# Minibinder changes against the UPF0125 protein DCS88_10350

The target is the UPF0125 protein DCS88_10350 from Alphaproteobacteria.

Target sequence, possibly a single domain: MKVSVAYAEPKKQMVLDVDVDEGASAVVAIERSGILARIPQINLAESKIGIFGKLIKPEQVLSPGDRLEIYRPALGKPPKKDRAAKEVAAEE

Starting binder sequence: MSETEILKEFYKVTAKEFGDEDIASLLSIAILSVLNMSRKVGKPEVYLKRYRKVIDMKYKKEIADRIYKYLVKEFKELQ

Structure prediction before any mutation:
Amino acid sequence: MKVSVAYAEPKKQMVLDVDVDEGASAVVAIERSGILARIPQINLAESKIGIFGKLIKPEQVLSPGDRLEIYRPALGKPPKKDRAAKEVAAEE
Amino acid sequence: MSETEILKEFYKVTAKEFGDEDIASLLSIAILSVLNMSRKVGKPEVYLKRYRKVIDMKYKKEIADRIYKYLVKEFKELQ
Repeated sequence: MKVSVAYAEPKKQMVLDVDVDEGASAVVAIERSGILARIPQINLAESKIGIFGKLIKPEQVLSPGDRLEIYRPALGKPPKKDRAAKEVAAEE
Repeated sequence: MSETEILKEFYKVTAKEFGDEDIASLLSIAILSVLNMSRKVGKPEVYLKRYRKVIDMKYKKEIADRIYKYLVKEFKELQ
């Protein structure tokens, strides 16, 4: 069955088509697509995944024509040290 | 034009609009997907609402409202 995988970051944006077996999971399709090798910056452990905007788990079984979307983790999250300083400032 | 090339164009435009790489990443994917599903199913409001939830998970209300307004506006202009 055919599915696709989409990802975007500053230096690279891609949509890849991939053929997978029926009953394949989202993580299998992402790995089979080759997108992780093309964009090594993708961190699946910290990225949320969706199918046309519906958030899913990596184990989600796919249907034909699904578009997997890999969302970047929140980059605006401050480091632990910066969060402590921000919390002190907010108390003032 | 390939979907990759369309995605690249949406990324460029949204990065310019918001000046934020994460917003541009999410919006470019969302615009492409809403357009694709709108042409196939003809019910874009379902997919717009899904992306509202994704936006709300990543951004505070004030910023989330701006991002969602942009998504809805871009979809309407691209119909």

All structures and binding effects here are computed and would need experiments to confirm them.

## R50V

With R50V in binder helix 3, predicted binding is far weaker. The arginine hydrogen-bonds to the backbone of target F52 and lies against target G53 and K54, whereas valine keeps no lasting contact. The binder also shifts, and its Y51, M57 and K58 give up some contacts. A short, nonpolar side chain probably cannot replace arginine's hold on this target loop. The starting design remains the incumbent.

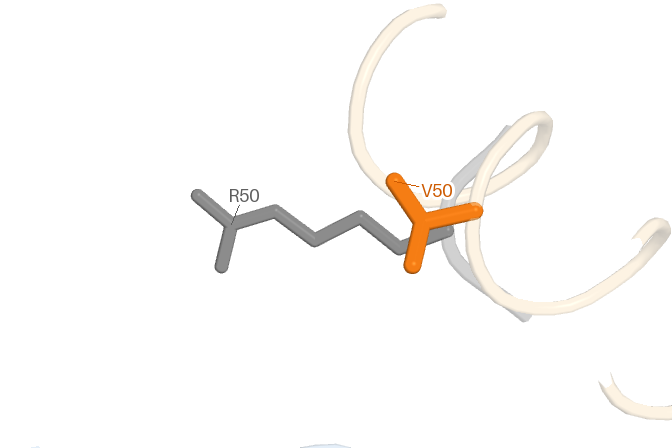
R50V, with the old binder overlaid on the new pose, the old side chain gray and the new one orange; target residues, blue in close-ups, are too distant to appear here. In every panel, a dashed line is a polar contact in that particular model; the discussion ignores those that don't recur across predictions.

## R50F

The R50F variant ranks far lower than the incumbent. Phenylalanine is large, but its ring cannot donate arginine's hydrogen bond to the backbone of target F52. That loss is only a possible explanation, because the variant has no reliably modelled pose from which to read new contacts. R50 stays.

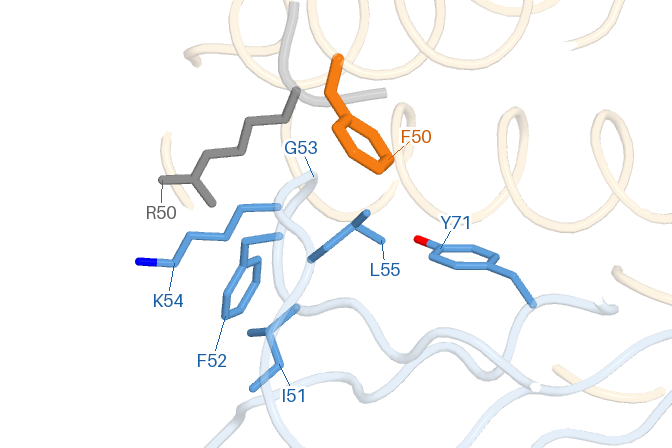
R50F, shown with target I51, F52, G53, K54, L55 and Y71.

## K8Q

K8Q, in binder helix 1, leaves the ranking about the same. Lysine and glutamine both rest against target Q13, which suggests that this contact does not need a positive charge. The change is not carried forward.

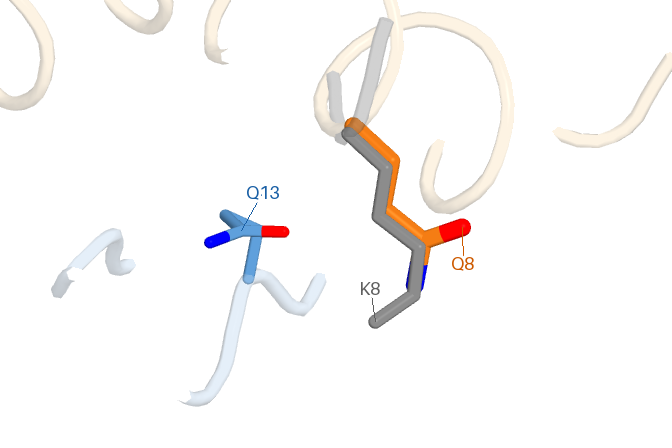
K8Q beside target Q13.

## V54I

The modelled interface improves with V54I in binder helix 3. Valine already touches target L55 and Y71; isoleucine keeps those partners and also reaches target G53. Its extra carbon probably fills this largely hydrophobic patch more fully while preserving valine's branched shape. This variant becomes the incumbent.

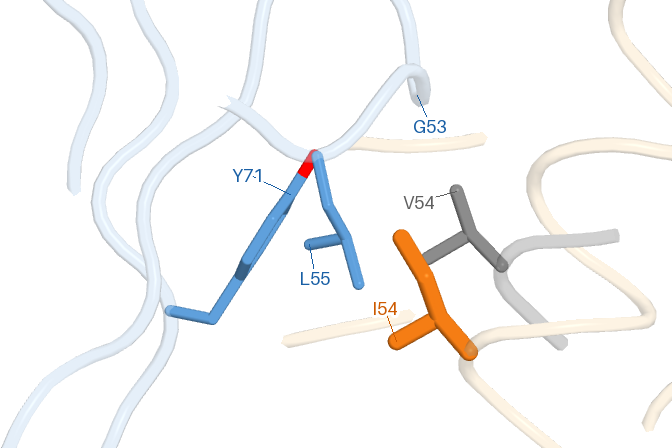
V54I among target G53, L55 and Y71.

## R50D

R50D is inferior to the new incumbent by the score and is dropped. Aspartate still lies against target G53 and K54, but the hydrogen bond to the F52 backbone disappears. Together with the valine and phenylalanine results, this suggests that the position benefits from a long hydrogen-bond donor. No salt bridge with target K54 appears in compensation.

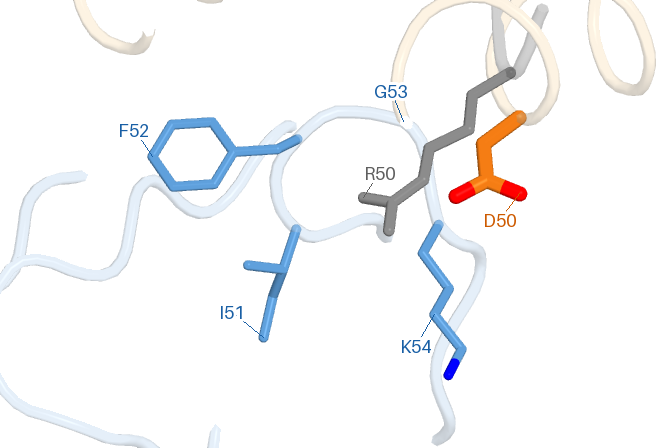
R50D with target I51, F52, G53 and K54.

## K40R

K40R, in binder helix 2, is predicted to stabilize the complex. Lysine has no persistent partner on the target, while arginine hydrogen-bonds to the backbone of target G65. Since the charge is unchanged, the benefit plausibly comes from the reach and geometry of the guanidinium group. Binder I54 also picks up contact with target L75. The incumbent now carries V54I and K40R.

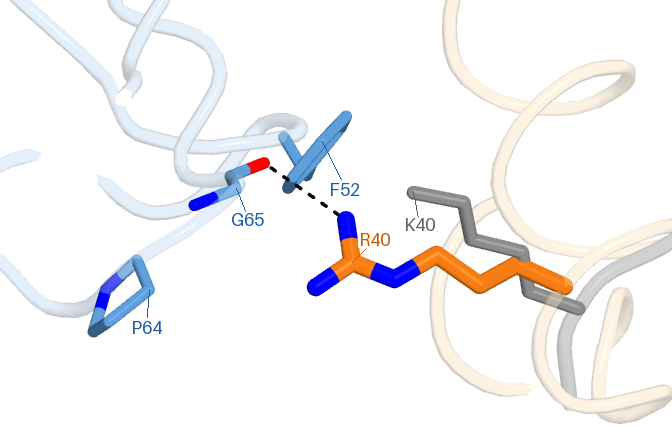
K40R with target F52, P64 and G65.

## T4V

Predicted binding becomes much weaker with T4V in binder helix 1. Threonine sits against target M14 and hydrogen-bonds to the backbone of V15, in a target strand. Valine has nearly the same shape without the hydroxyl, and only grazes target Q13, M14 and V15. The hydroxyl may therefore help seat this small side chain against the strand. T4 is retained.

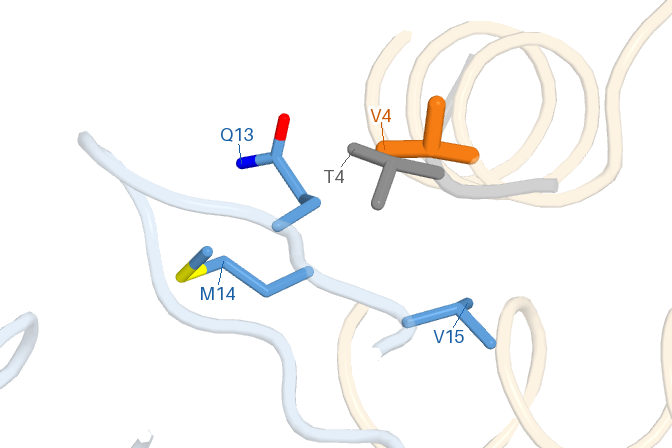
T4V alongside target Q13, M14 and V15.

## S25T

S25T, in binder helix 2, makes the modelled interface deteriorate sharply. Threonine preserves serine's packing and backbone hydrogen bond with target A8 but loses touch with target R72. Binder I29 trades target Y7 for Y71, and binder I54 parts from target Y71 and L75. The added methyl group seems to crowd a tight site and disturb the surrounding packing. The incumbent keeps serine.

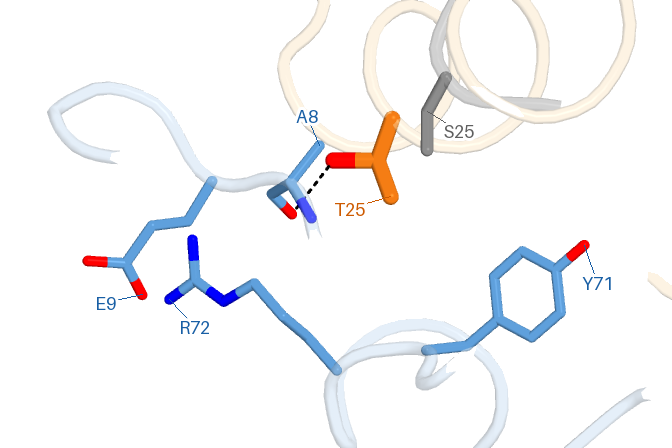
S25T with target A8, E9, Y71 and R72.

## Y51A

The variant with Y51A in binder helix 3 is far inferior by the score. Tyrosine nestles against target F52, G53 and E69, hydrogen-bonding to E69 and the G53 backbone. Alanine maintains none of this. Removing both the ring and its hydroxyl probably takes away a central anchor, which contacts gained by binder I29 and K58 cannot replace. The change is discarded.

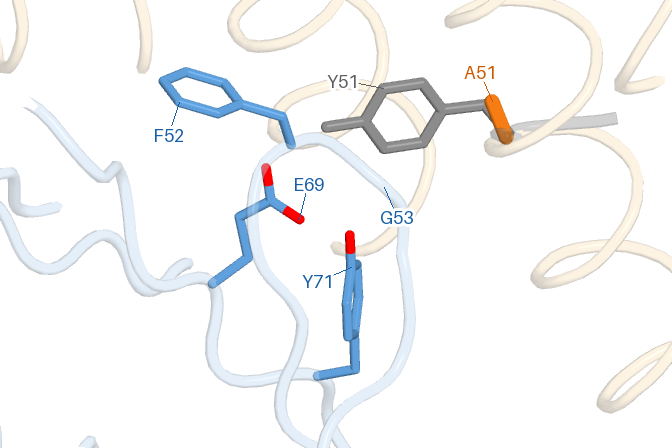
Y51A with target F52, G53, E69 and Y71.

## T4E

T4E is predicted to destabilize the complex greatly. Like threonine, glutamate touches target M14 and hydrogen-bonds to the V15 backbone, and it adds packing against V15, so the local contacts do not explain the result. Placing a longer, charged group against the strand may be costly. Keeping the hydrogen bond is evidently not enough, and T4 stays.

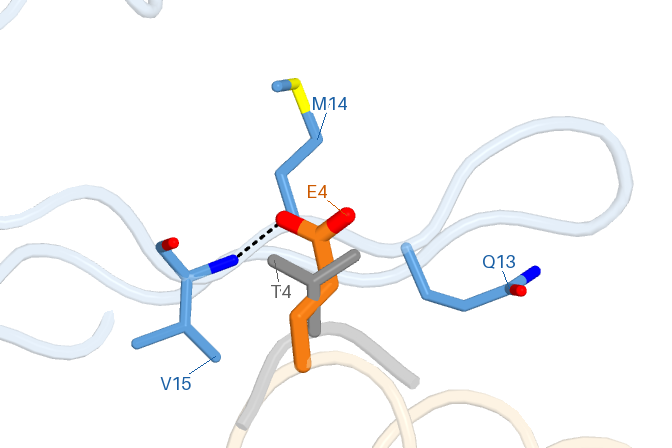
T4E next to target Q13, M14 and V15.

## L32M

Predicted binding is essentially unchanged by L32M in binder helix 2. Leucine only brushes target V15 and R67, and methionine settles more closely against both. Meanwhile, binder I54 loses contact with target L55, so the gain and loss may cancel. The incumbent retains leucine.

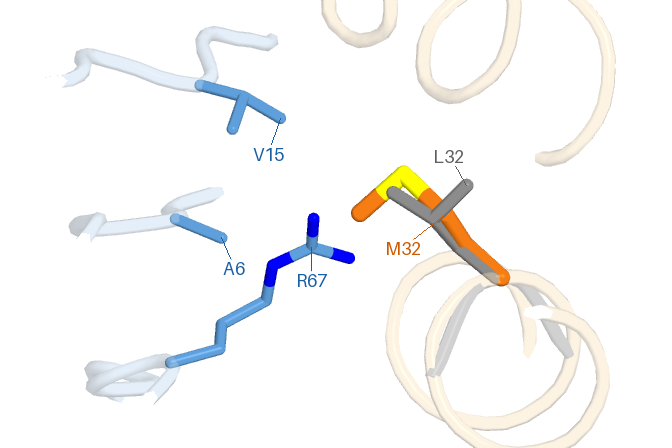
L32M with target A6, V15 and R67.

## Y47M

With Y47M in binder helix 3, the design ranks far lower. Both side chains touch target F52, and the loss elsewhere, between binder I54 and target L75, hardly accounts for so large a drop. A rigid aromatic ring may suit the target's phenylalanine better than a flexible methionine does. Y47 is kept.

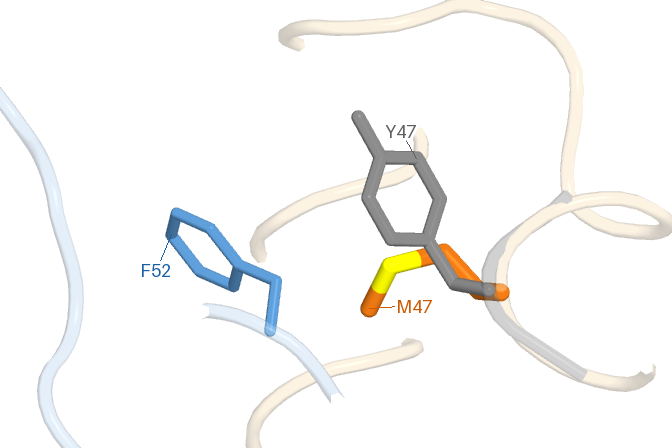
Y47M and target F52, with the old binder overlaid on the new pose.

## T4M

T4M gives weaker predicted binding and is set aside. Methionine still touches target M14 but lacks the hydrogen bond to the V15 backbone, and binder E3 no longer rests on target V15. Across valine, glutamate and methionine, the likeliest reading is that this site prefers threonine's combination of small size and an uncharged hydroxyl.

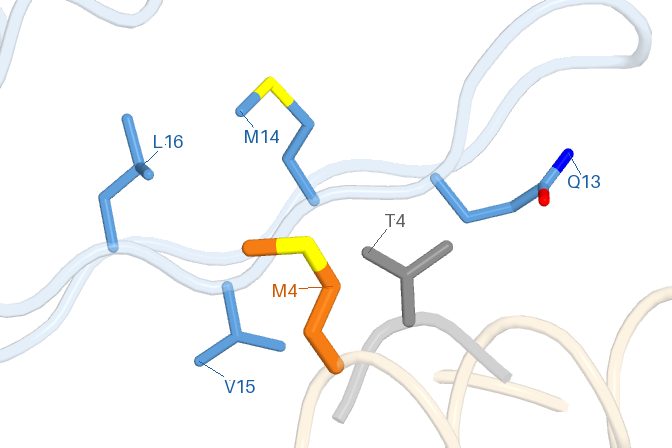
T4M with target Q13, M14, V15 and L16.

## N36T

N36T, in binder helix 2, is superior by the score. Asparagine makes only glancing contact with target R67, whereas threonine lies against it and forms a hydrogen bond. On the same helix, binder L32 now packs against R67 and binder S33 hydrogen-bonds to it. The compact threonine may let the target arginine settle along this face. N36T joins V54I and K40R in the incumbent.

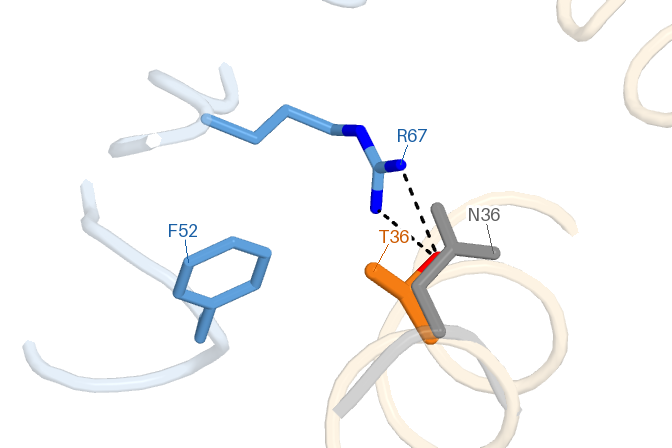
N36T with target F52 and R67.

## K58Y

The K58Y variant, changed in binder helix 3, ranks about level with the incumbent. Lysine skims target A74 and K77, while tyrosine leans on target K48 and L75. The added packing brings no clear predicted benefit, perhaps because it lies at the rim of the interface. The change is not adopted.

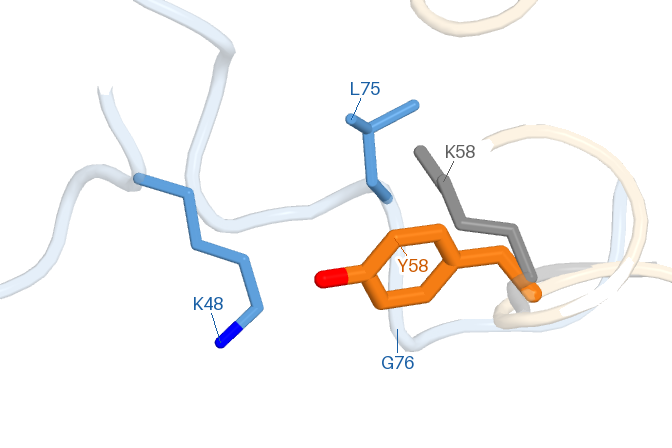
K58Y with target K48, L75 and G76, the old binder superimposed on the new pose.

## L32E

The modelled interface deteriorates severely with L32E. Glutamate keeps leucine's contact with target R67 and adds a salt bridge to it, but binder E3 loses its packing against target V15, as does binder T4 against target M14. Because E3 already pairs with R67, another carboxylate may compete with it and unsettle helix 1, a conflict that neutral methionine would avoid. L32 stays.

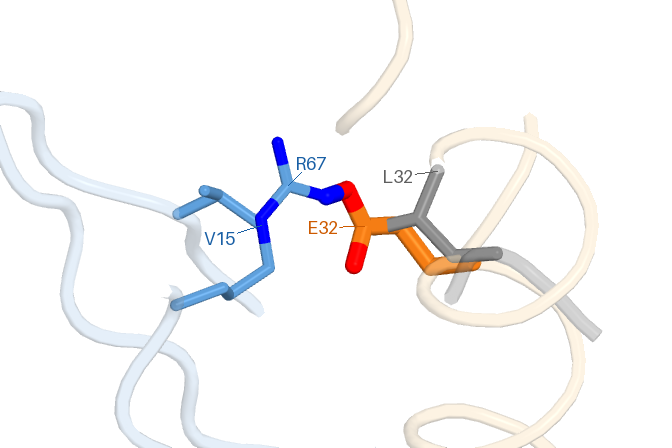
L32E beside target V15 and R67.

## The design with N36T, K40R and V54I

The best design combines N36T, K40R and V54I. It ranks far higher than the starting binder, and its interface is predicted with confidence.

Final binder sequence: MSETEILKEFYKVTAKEFGDEDIASLLSIAILSVLTMSRRVGKPEVYLKRYRKIIDMKYKKEIADRIYKYLVKEFKELQ

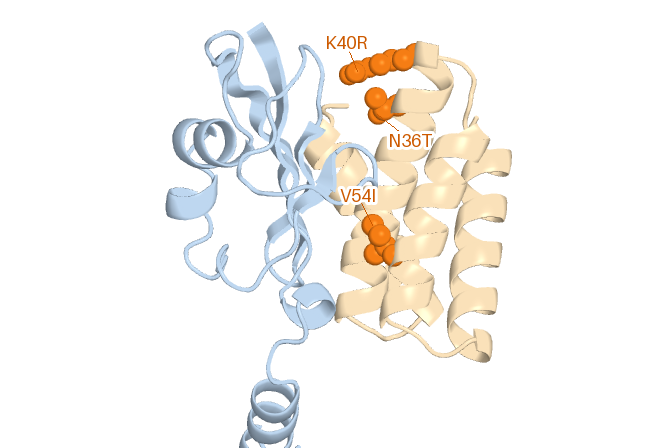
The whole final complex, with the target pale blue, the binder pale orange and the side chains changed by N36T, K40R and V54I as orange spheres.

## What the target wants from a binder

The predictions favor a firm hold on the target loop from F52 to L55. On the binder, this means tyrosine at 47 against target F52, tyrosine at 51 for both packing and hydrogen bonds, arginine at 50 to reach the loop's backbone, and isoleucine at 54 against target G53, L55 and Y71.

Elsewhere, they favor small hydroxyl-bearing binder residues: T4 at the backbone of target V15, S25 at target A8 and T36 at target R67. Arginine at binder position 40 extends the interface to the backbone of target G65. Binder position 32 accepts nonpolar leucine or methionine, while positions 8 and 58 tolerate the changes tried.

Predicted binding suffers when the binder's tyrosines at 47 and 51 lose their rings, when R50 or T4 is replaced, when S25 is enlarged, or when glutamate is placed at 32. A similar shape or an extra salt bridge is no guarantee of a better fit: the gains here come from modest changes that add contacts while preserving those around them.